# Design review of a nanobody against phage repressor protein CI

The starting design was a 116-residue nanobody (VHH), modelled against phage repressor protein CI at a site made of helices and a connecting loop.

Target sequence: MQKKEIRRLRLKEWFKDKTLPPKEKSYLSQLMSGRASFGEKAARRIEQTYGMPEGYLDAEYAEQPEVSPPHAGLTPNQLELLQIFSAFPEDEQRQIISELKQKKESMEDLIARWIAAQKCRRA

Starting design: EVQLVESGGGLVQPGRSLTLSCAASGFTVSDYEMGWYRQAPGKQRELVAAIDDDDIDYADSVKGRFTISRDNAKNSIYLQMNSLRPEDTALYYCAADDTPEMKLYWGQGTQVTVSS

Structure prediction before any mutation:
Amino acid sequence: MQKKEIRRLRLKEWFKDKTLPPKEKSYLSQLMSGRASFGEKAARRIEQTYGMPEGYLDAEYAEQPEVSPPHAGLTPNQLELLQIFSAFPEDEQRQIISELKQKKESMEDLIARWIAAQKCRRA
Amino acid sequence: EVQLVESGGGLVQPGRSLTLSCAASGFTVSDYEMGWYRQAPGKQRELVAAIDDDDIDYADSVKGRFTISRDNAKNSIYLQMNSLRPEDTALYYCAADDTPEMKLYWGQGTQVTVSS
């Protein structure tokens, strides 16, 4: 199976039970349908944007050994986070989510500036 | 403003060759996955060839006959079409994948007609 065909199948599987983001819907639909080529740069960007593991779109869908549990694929840190989070009252949970969103945005901005600096140095 | 301008289309006899050109402005072709697509009347647009750094891909129907290439100095891509068949008759489009913006850019197309 060609890499680009694997990417299309994996992208469809990722969004199978999810709503496509409205802003990127046209782009993603064209990649999924094969109306546009699905190259390496697009694959890595999509993995990063939607929280897929690096290389997820290139992995052949041959086995899913950890599909059974609802927490399949979660790291020990992620599991610990869920346990700690669940112990808080709902008001505290909402506050924690807000703080994590702010931290996430700060990290994404830092990564974006680093990528932009890389492109400027090549020019 | 991103622009893609295709050229080089025309009427050719079966078995002959033709070279398509796509001149890009507003971005650098080496930073994007570039591709040639084609659409015959009443049919869906299909991928013909794509180039992204070291990764070149061809539709099965054109493998061994068509060659995509890139000239960074002219900010252009090309499609060398050899052994043309009547089935290659279509409007040929150049496209660029702006992965940071998750957006595809399309040219206006250049007509290729292969007929006796």

Residues are numbered sequentially along each chain, without an antibody numbering scheme. All structures and changes in binding described here were predicted, and none was measured.

The nanobody met one side of the site mainly with acidic residues. Its E33 (CDR1) and D57 (CDR2) formed salt bridges with target K4, while D52 and D53 (CDR2) paired with target K41. Framework residues Y37 and L47 lay against the target loop around A36 and S37. CDR3 covered the neighboring helices, with binder D97 and L104 at target Y27, T99 and P100 at target R45, and M102 among several helical side chains.

Step 1. The CDR1 edit S30->G left predicted binding essentially unchanged from the start. Serine had hydrogen-bonded to target K41 through its backbone, and glycine did the same, which suggests that the hydroxyl contributed little. The edit was not kept.

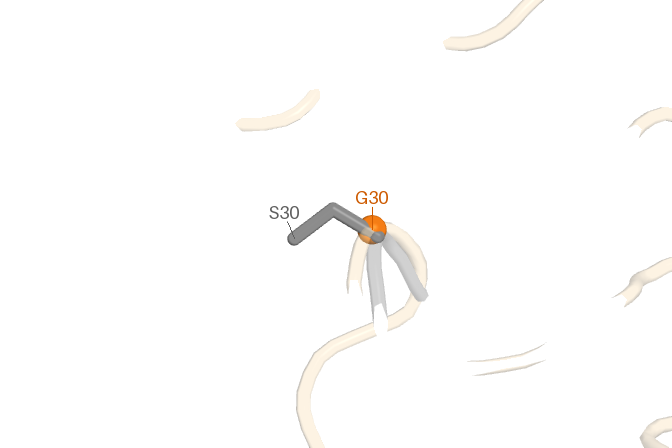
Binder S30->G, with no target residue near enough to draw; close-ups show the old side chain in gray, the new one in orange and target residues in blue. Dashes in these pictures mark polar contacts in a single prediction; the description keeps to bonds found in a majority of the models.

Step 2. With D55->Q in CDR2, predicted binding was again about the same. The aspartate had only grazed target K4 and R7, and glutamine made no consistent contact. Binder E33 also stopped resting against target S37. The negative charge at position 55 was probably too peripheral to matter, and the starting design stayed in place.

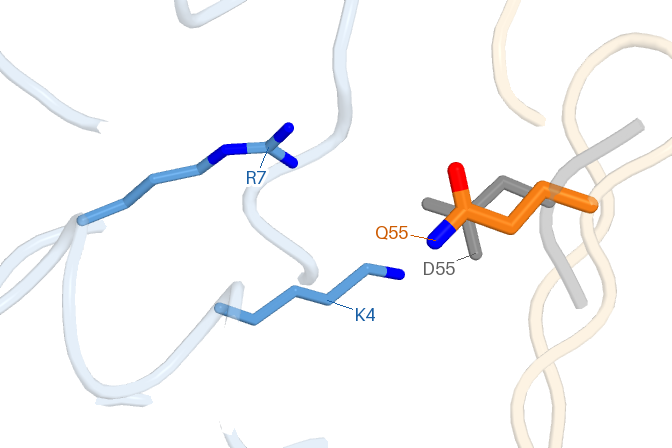
Binder D55->Q, shown with target K4 and R7.

Step 3. M102->I, in CDR3, reduced predicted binding. Methionine had nestled among target E24, Y27, R45, I46, T49 and Y50, whereas the variant could not be placed reliably on the target. Isoleucine is also hydrophobic, but it is shorter and branches next to the backbone, so it may have lacked the reach for this patch. Methionine was retained.

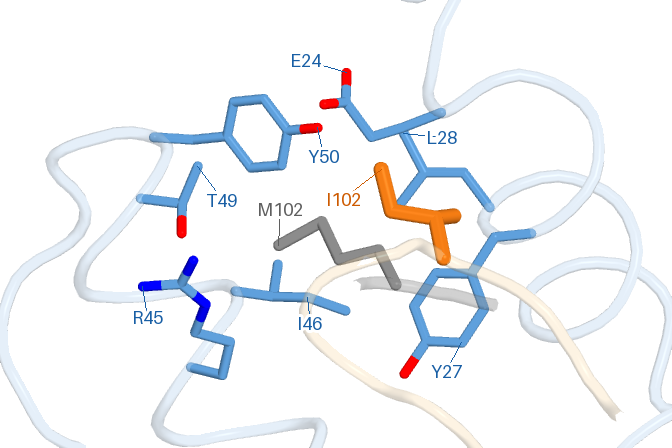
Binder M102->I, overlaid on the earlier design's pose, with target E24, Y27, L28, R45, I46, T49 and Y50.

Step 4. Predicted binding was also reduced by M102->V. The model gave no dependable arrangement to compare with methionine's broad contact across the helices. Valine shares isoleucine's branching and is smaller still, consistent with a need for length as well as nonpolar character. The edit was dropped.

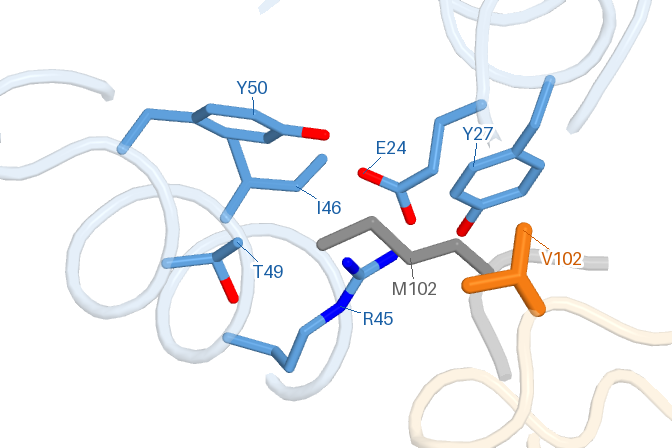
Binder M102->V among target E24, Y27, R45, I46, T49 and Y50.

Step 5. The CDR3 edit P100->Y improved predicted binding. Proline had offered target R45 only a backbone hydrogen bond. Tyrosine kept that bond and also lay against the arginine. An aromatic ring suits arginine's flat, charged end and its aliphatic stem, so the added contact plausibly explains the gain, even though binder E33 no longer rested against target S37. This variant became the best design so far.

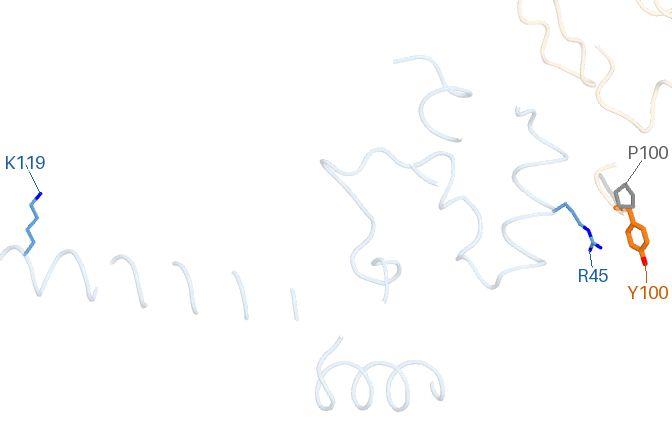
Binder P100->Y, shown with target R45 and K119.

Step 6. On the design carrying Y100, D31->E in CDR1 made no appreciable difference to predicted binding. Both residues hydrogen-bonded to target K41 through their backbone, and the longer acid found no additional partner. D31 stayed.

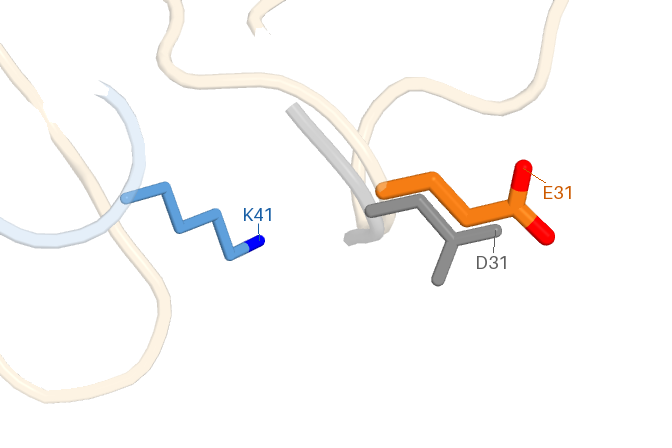
Binder D31->E beside target K41.

Step 7. D52->T, in CDR2, reduced predicted binding. The aspartate had hydrogen-bonded to the backbone of target E40 and lain against K41, forming a salt bridge with it. Threonine held no lasting contact, and K41 also lost its hydrogen bond with binder S30 and its salt bridge with binder D53. A short, neutral side chain seemed unable to hold this polar cluster together, and the edit was set aside.

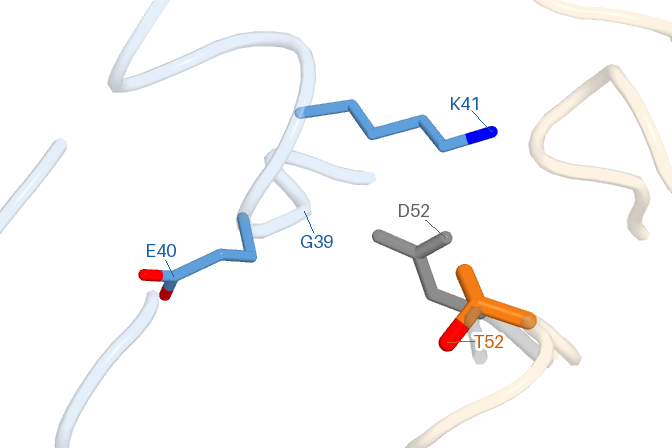
Binder D52->T, shown with target G39, E40 and K41.

Step 8. Predicted binding was greatly reduced by M102->D. Where methionine had spanned the patch around target Y27, I46 and Y50, the aspartate variant had no trustworthy placement. A likely reason is that aspartate is both short and costly to strip of water against a largely nonpolar surface. The best design so far kept M102.

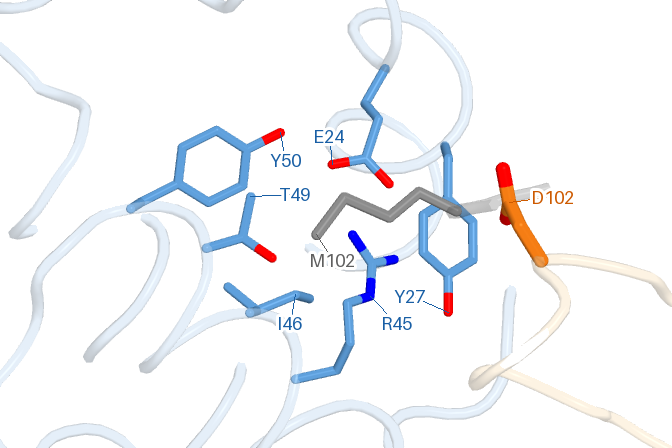
Binder M102->D among target E24, Y27, R45, I46, T49 and Y50.

Step 9. S30->G, now made alongside Y100, left predicted binding about level with the best design so far. As in step 1, the backbone hydrogen bond to target K41 survived removal of the side chain. Serine remained.

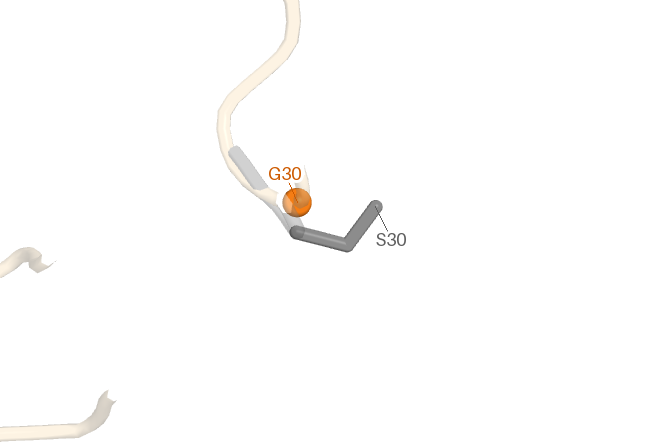
Binder S30->G, with no target residue close enough to be shown.

Step 10. After M102->W, predicted binding was essentially unchanged. Tryptophan reached target E24, Y27, R45, I46 and T49, though not Y50. Elsewhere, the backbone hydrogen bonds from binder D31 to target K41 and from binder Y100 to target R45 disappeared, as did the contact between binder L104 and target Y27. The large ring apparently covered the patch well enough to stand in for methionine, with some adjustment around it. It was not carried forward.

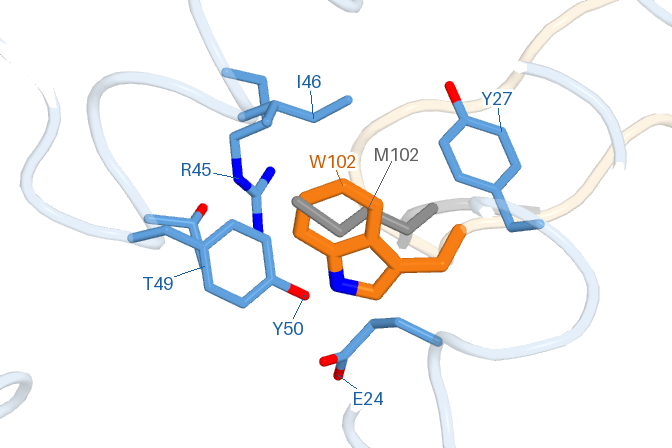
Binder M102->W, shown with target E24, Y27, R45, I46, T49 and Y50.

Step 11. D31->Y neither improved nor reduced predicted binding appreciably. Tyrosine preserved the backbone hydrogen bond to target K41. Binder Y37 gained a contact with target R35, while binder S30 lost its bond to K41. Together with step 6, this suggested that position 31 worked through its main chain and did not need a charge. The edit was not adopted.

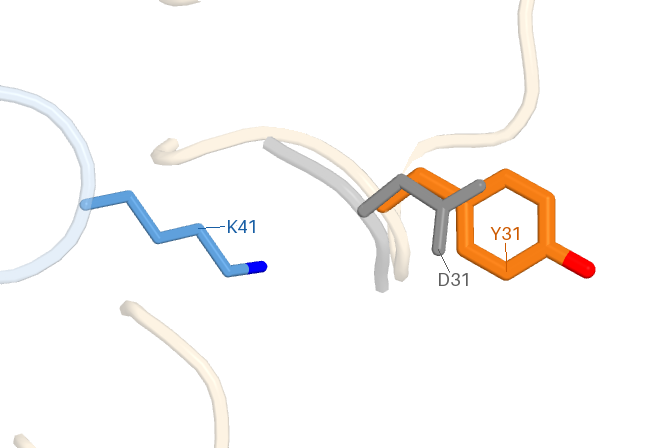
Binder D31->Y next to target K41.

Step 12. The charge reversal K103->E in CDR3 left predicted binding much as it was. Lysine and glutamate each only brushed target Y27, so this position probably contributed little despite lying between two well-engaged residues. K103 was retained.

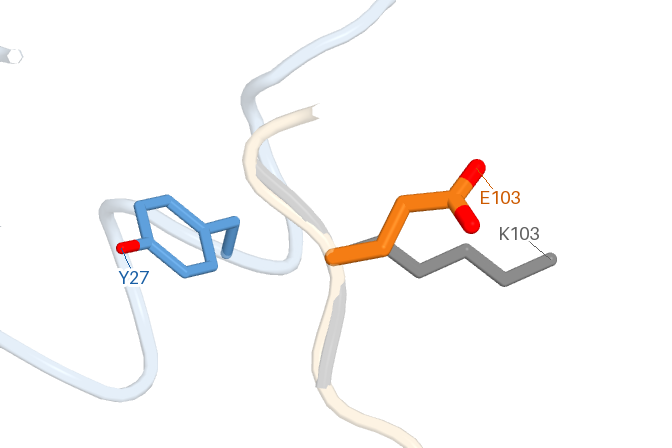
Binder K103->E, shown with target Y27.

Step 13. Predicted binding improved with L104->F in CDR3. Leucine had contacted target Y27, Q30 and A36, and phenylalanine kept these while extending to L31. Its broad, flat ring may have fitted the surface beside Y27 better than a branched aliphatic chain. F104 joined Y100 in the best design so far.

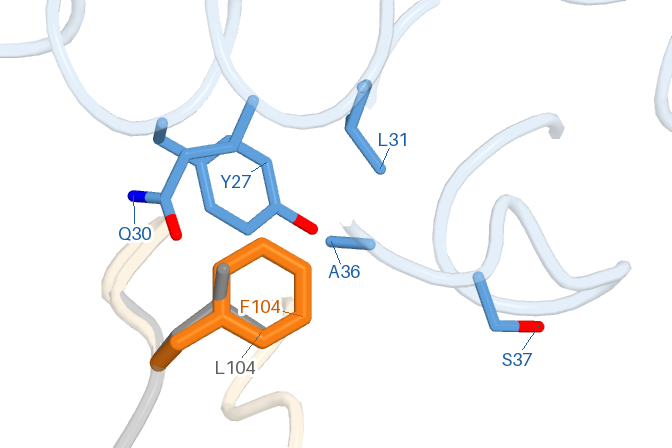
Binder L104->F among target Y27, Q30, L31, A36 and S37.

Step 14. S30->E produced no clear change in predicted binding. In this background serine made only glancing contact with target K41, and glutamate did no more. Placing an acid near the lysine was not enough to create a salt bridge, and S30 stayed.

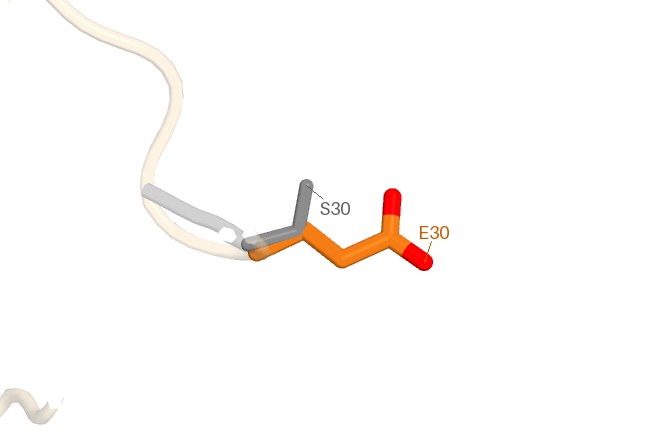
Binder S30->E, with no target residue within drawing distance.

Step 15. The CDR2 edit D52->E improved predicted binding. In the preceding design, aspartate had leaned on target K41 and formed a salt bridge with it. Glutamate gave up that bridge, lay along target G39, E40 and K41, and hydrogen-bonded to the backbone of E40 and K41. Backbone NH groups at the start of a helix are good partners for a carboxylate, and the extra methylene probably made them easier to reach. E52 was carried forward with Y100 and F104.

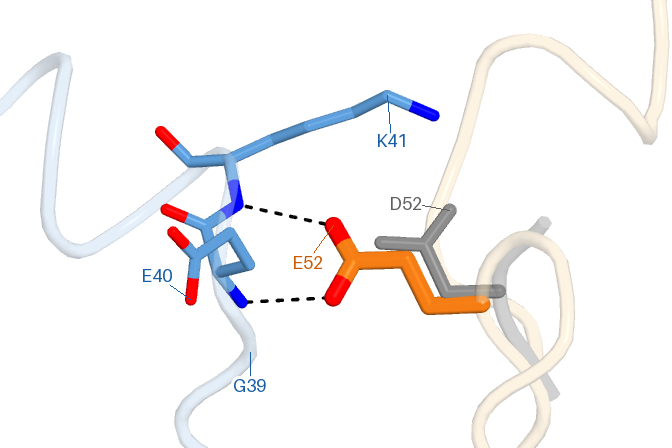
Binder D52->E beside target G39, E40 and K41.

Step 16. E52->H sharply reduced predicted binding. Histidine hydrogen-bonded to target S37 and made none of glutamate's contacts. Binder E33 took over the contact with target G39 and the bonds to the E40 and K41 backbone, but lost its salt bridge with K4 and its hydrogen bonds to S37 and G39. The exchange suggests that the start of this helix favored a carboxylate, even at the expense of other contacts. E52 was kept.

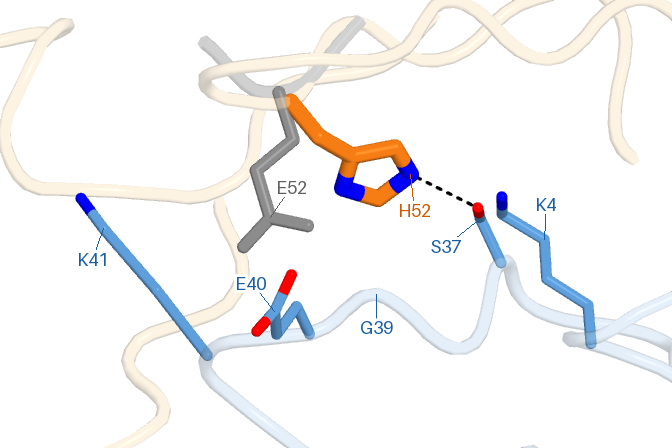
Binder E52->H, shown with target K4, S37, G39, E40 and K41.

Step 17. With D97->L in CDR3, predicted binding was greatly reduced. Aspartate had sat against target Y27 and hydrogen-bonded to it, while the leucine variant's position on the target was uncertain. Leucine is similar in shape, but its side chain cannot accept a hydrogen bond, so the polar interaction was probably important. The edit was discarded.

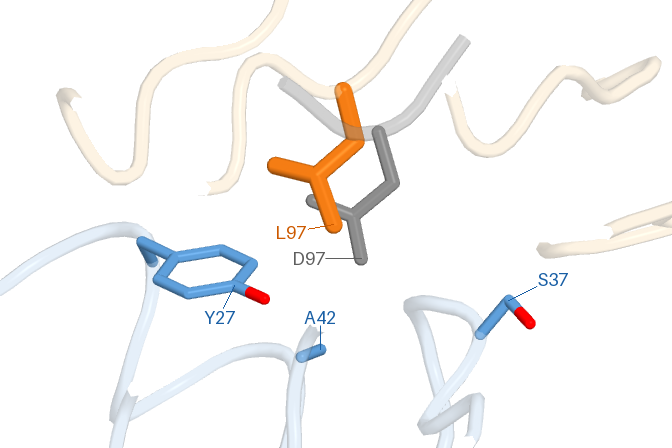
Binder D97->L, shown with target Y27, S37 and A42.

Step 18. F104->H left predicted binding about the same. Histidine stayed against target Y27 but lost the contacts with Q30, L31 and A36, so the contacts alone do not explain the result. One reading that fits leucine, phenylalanine and histidine is that a flat ring beside Y27 mattered more than the wider coverage. F104 remained.

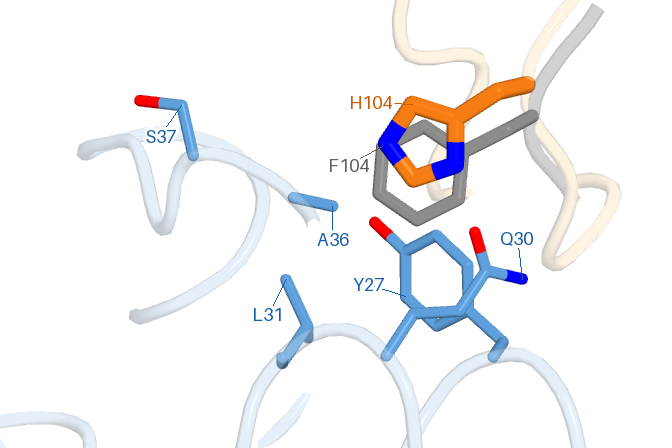
Binder F104->H among target Y27, Q30, L31, A36 and S37.

Step 19. E52->S reduced predicted binding by a large margin. Serine sustained none of glutamate's contacts with target G39, E40 and K41, and binder D53 lost its salt bridge with K41. A new contact between binder D54 and target E40 evidently did not compensate. Like threonine, serine probably lacked both the reach and the charge for this site, and the edit was not kept.

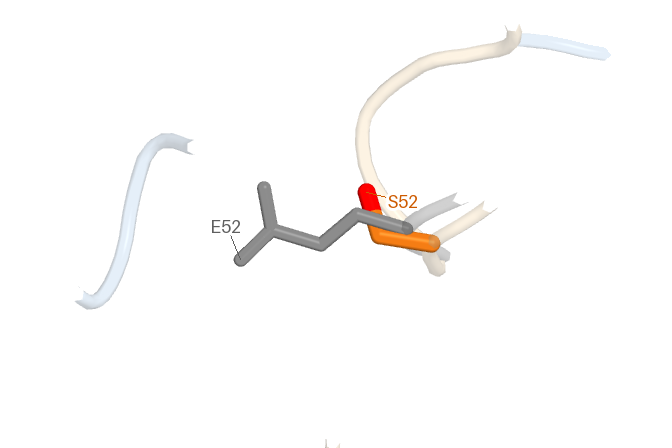
Binder E52->S, with the old binder overlaid on the new pose and no target residue near enough to draw.

The best design overall was the one from step 15, carrying D52->E, P100->Y and L104->F. Its predicted binding was greatly improved over the start, and its interface was modelled with moderate confidence.

Final design: EVQLVESGGGLVQPGRSLTLSCAASGFTVSDYEMGWYRQAPGKQRELVAAIEDDDIDYADSVKGRFTISRDNAKNSIYLQMNSLRPEDTALYYCAADDTYEMKFYWGQGTQVTVSS

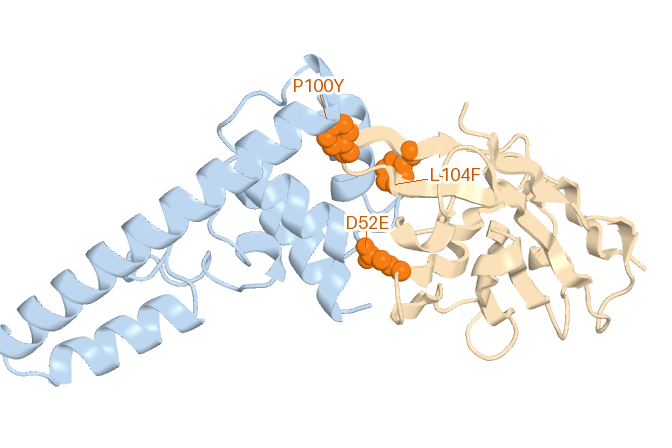
The final complex, with the target in pale blue, the binder in pale orange and the side chains that differ from the start as orange spheres.

Against this target, the predictions favored acidic side chains at two binder positions. Glutamate did best at 52, where it met the backbone of target E40 and K41, and aspartate at 97 supplied a hydrogen bond to target Y27. Across the helices, they favored tyrosine at 100 against target R45, a long or large nonpolar residue at 102 (methionine or tryptophan), and a ring at 104 (phenylalanine or histidine). Binder E33, D53 and D57 paired with the target's lysines, and Y37, L47 and T99 added further contact, but these positions were never varied.

The edits tried at binder positions 30, 31, 55 and 103, which made only backbone or marginal contacts, had little predicted effect. The predictions argued against serine, threonine or histidine at 52, leucine at 97, and short branched residues or especially aspartate at 102.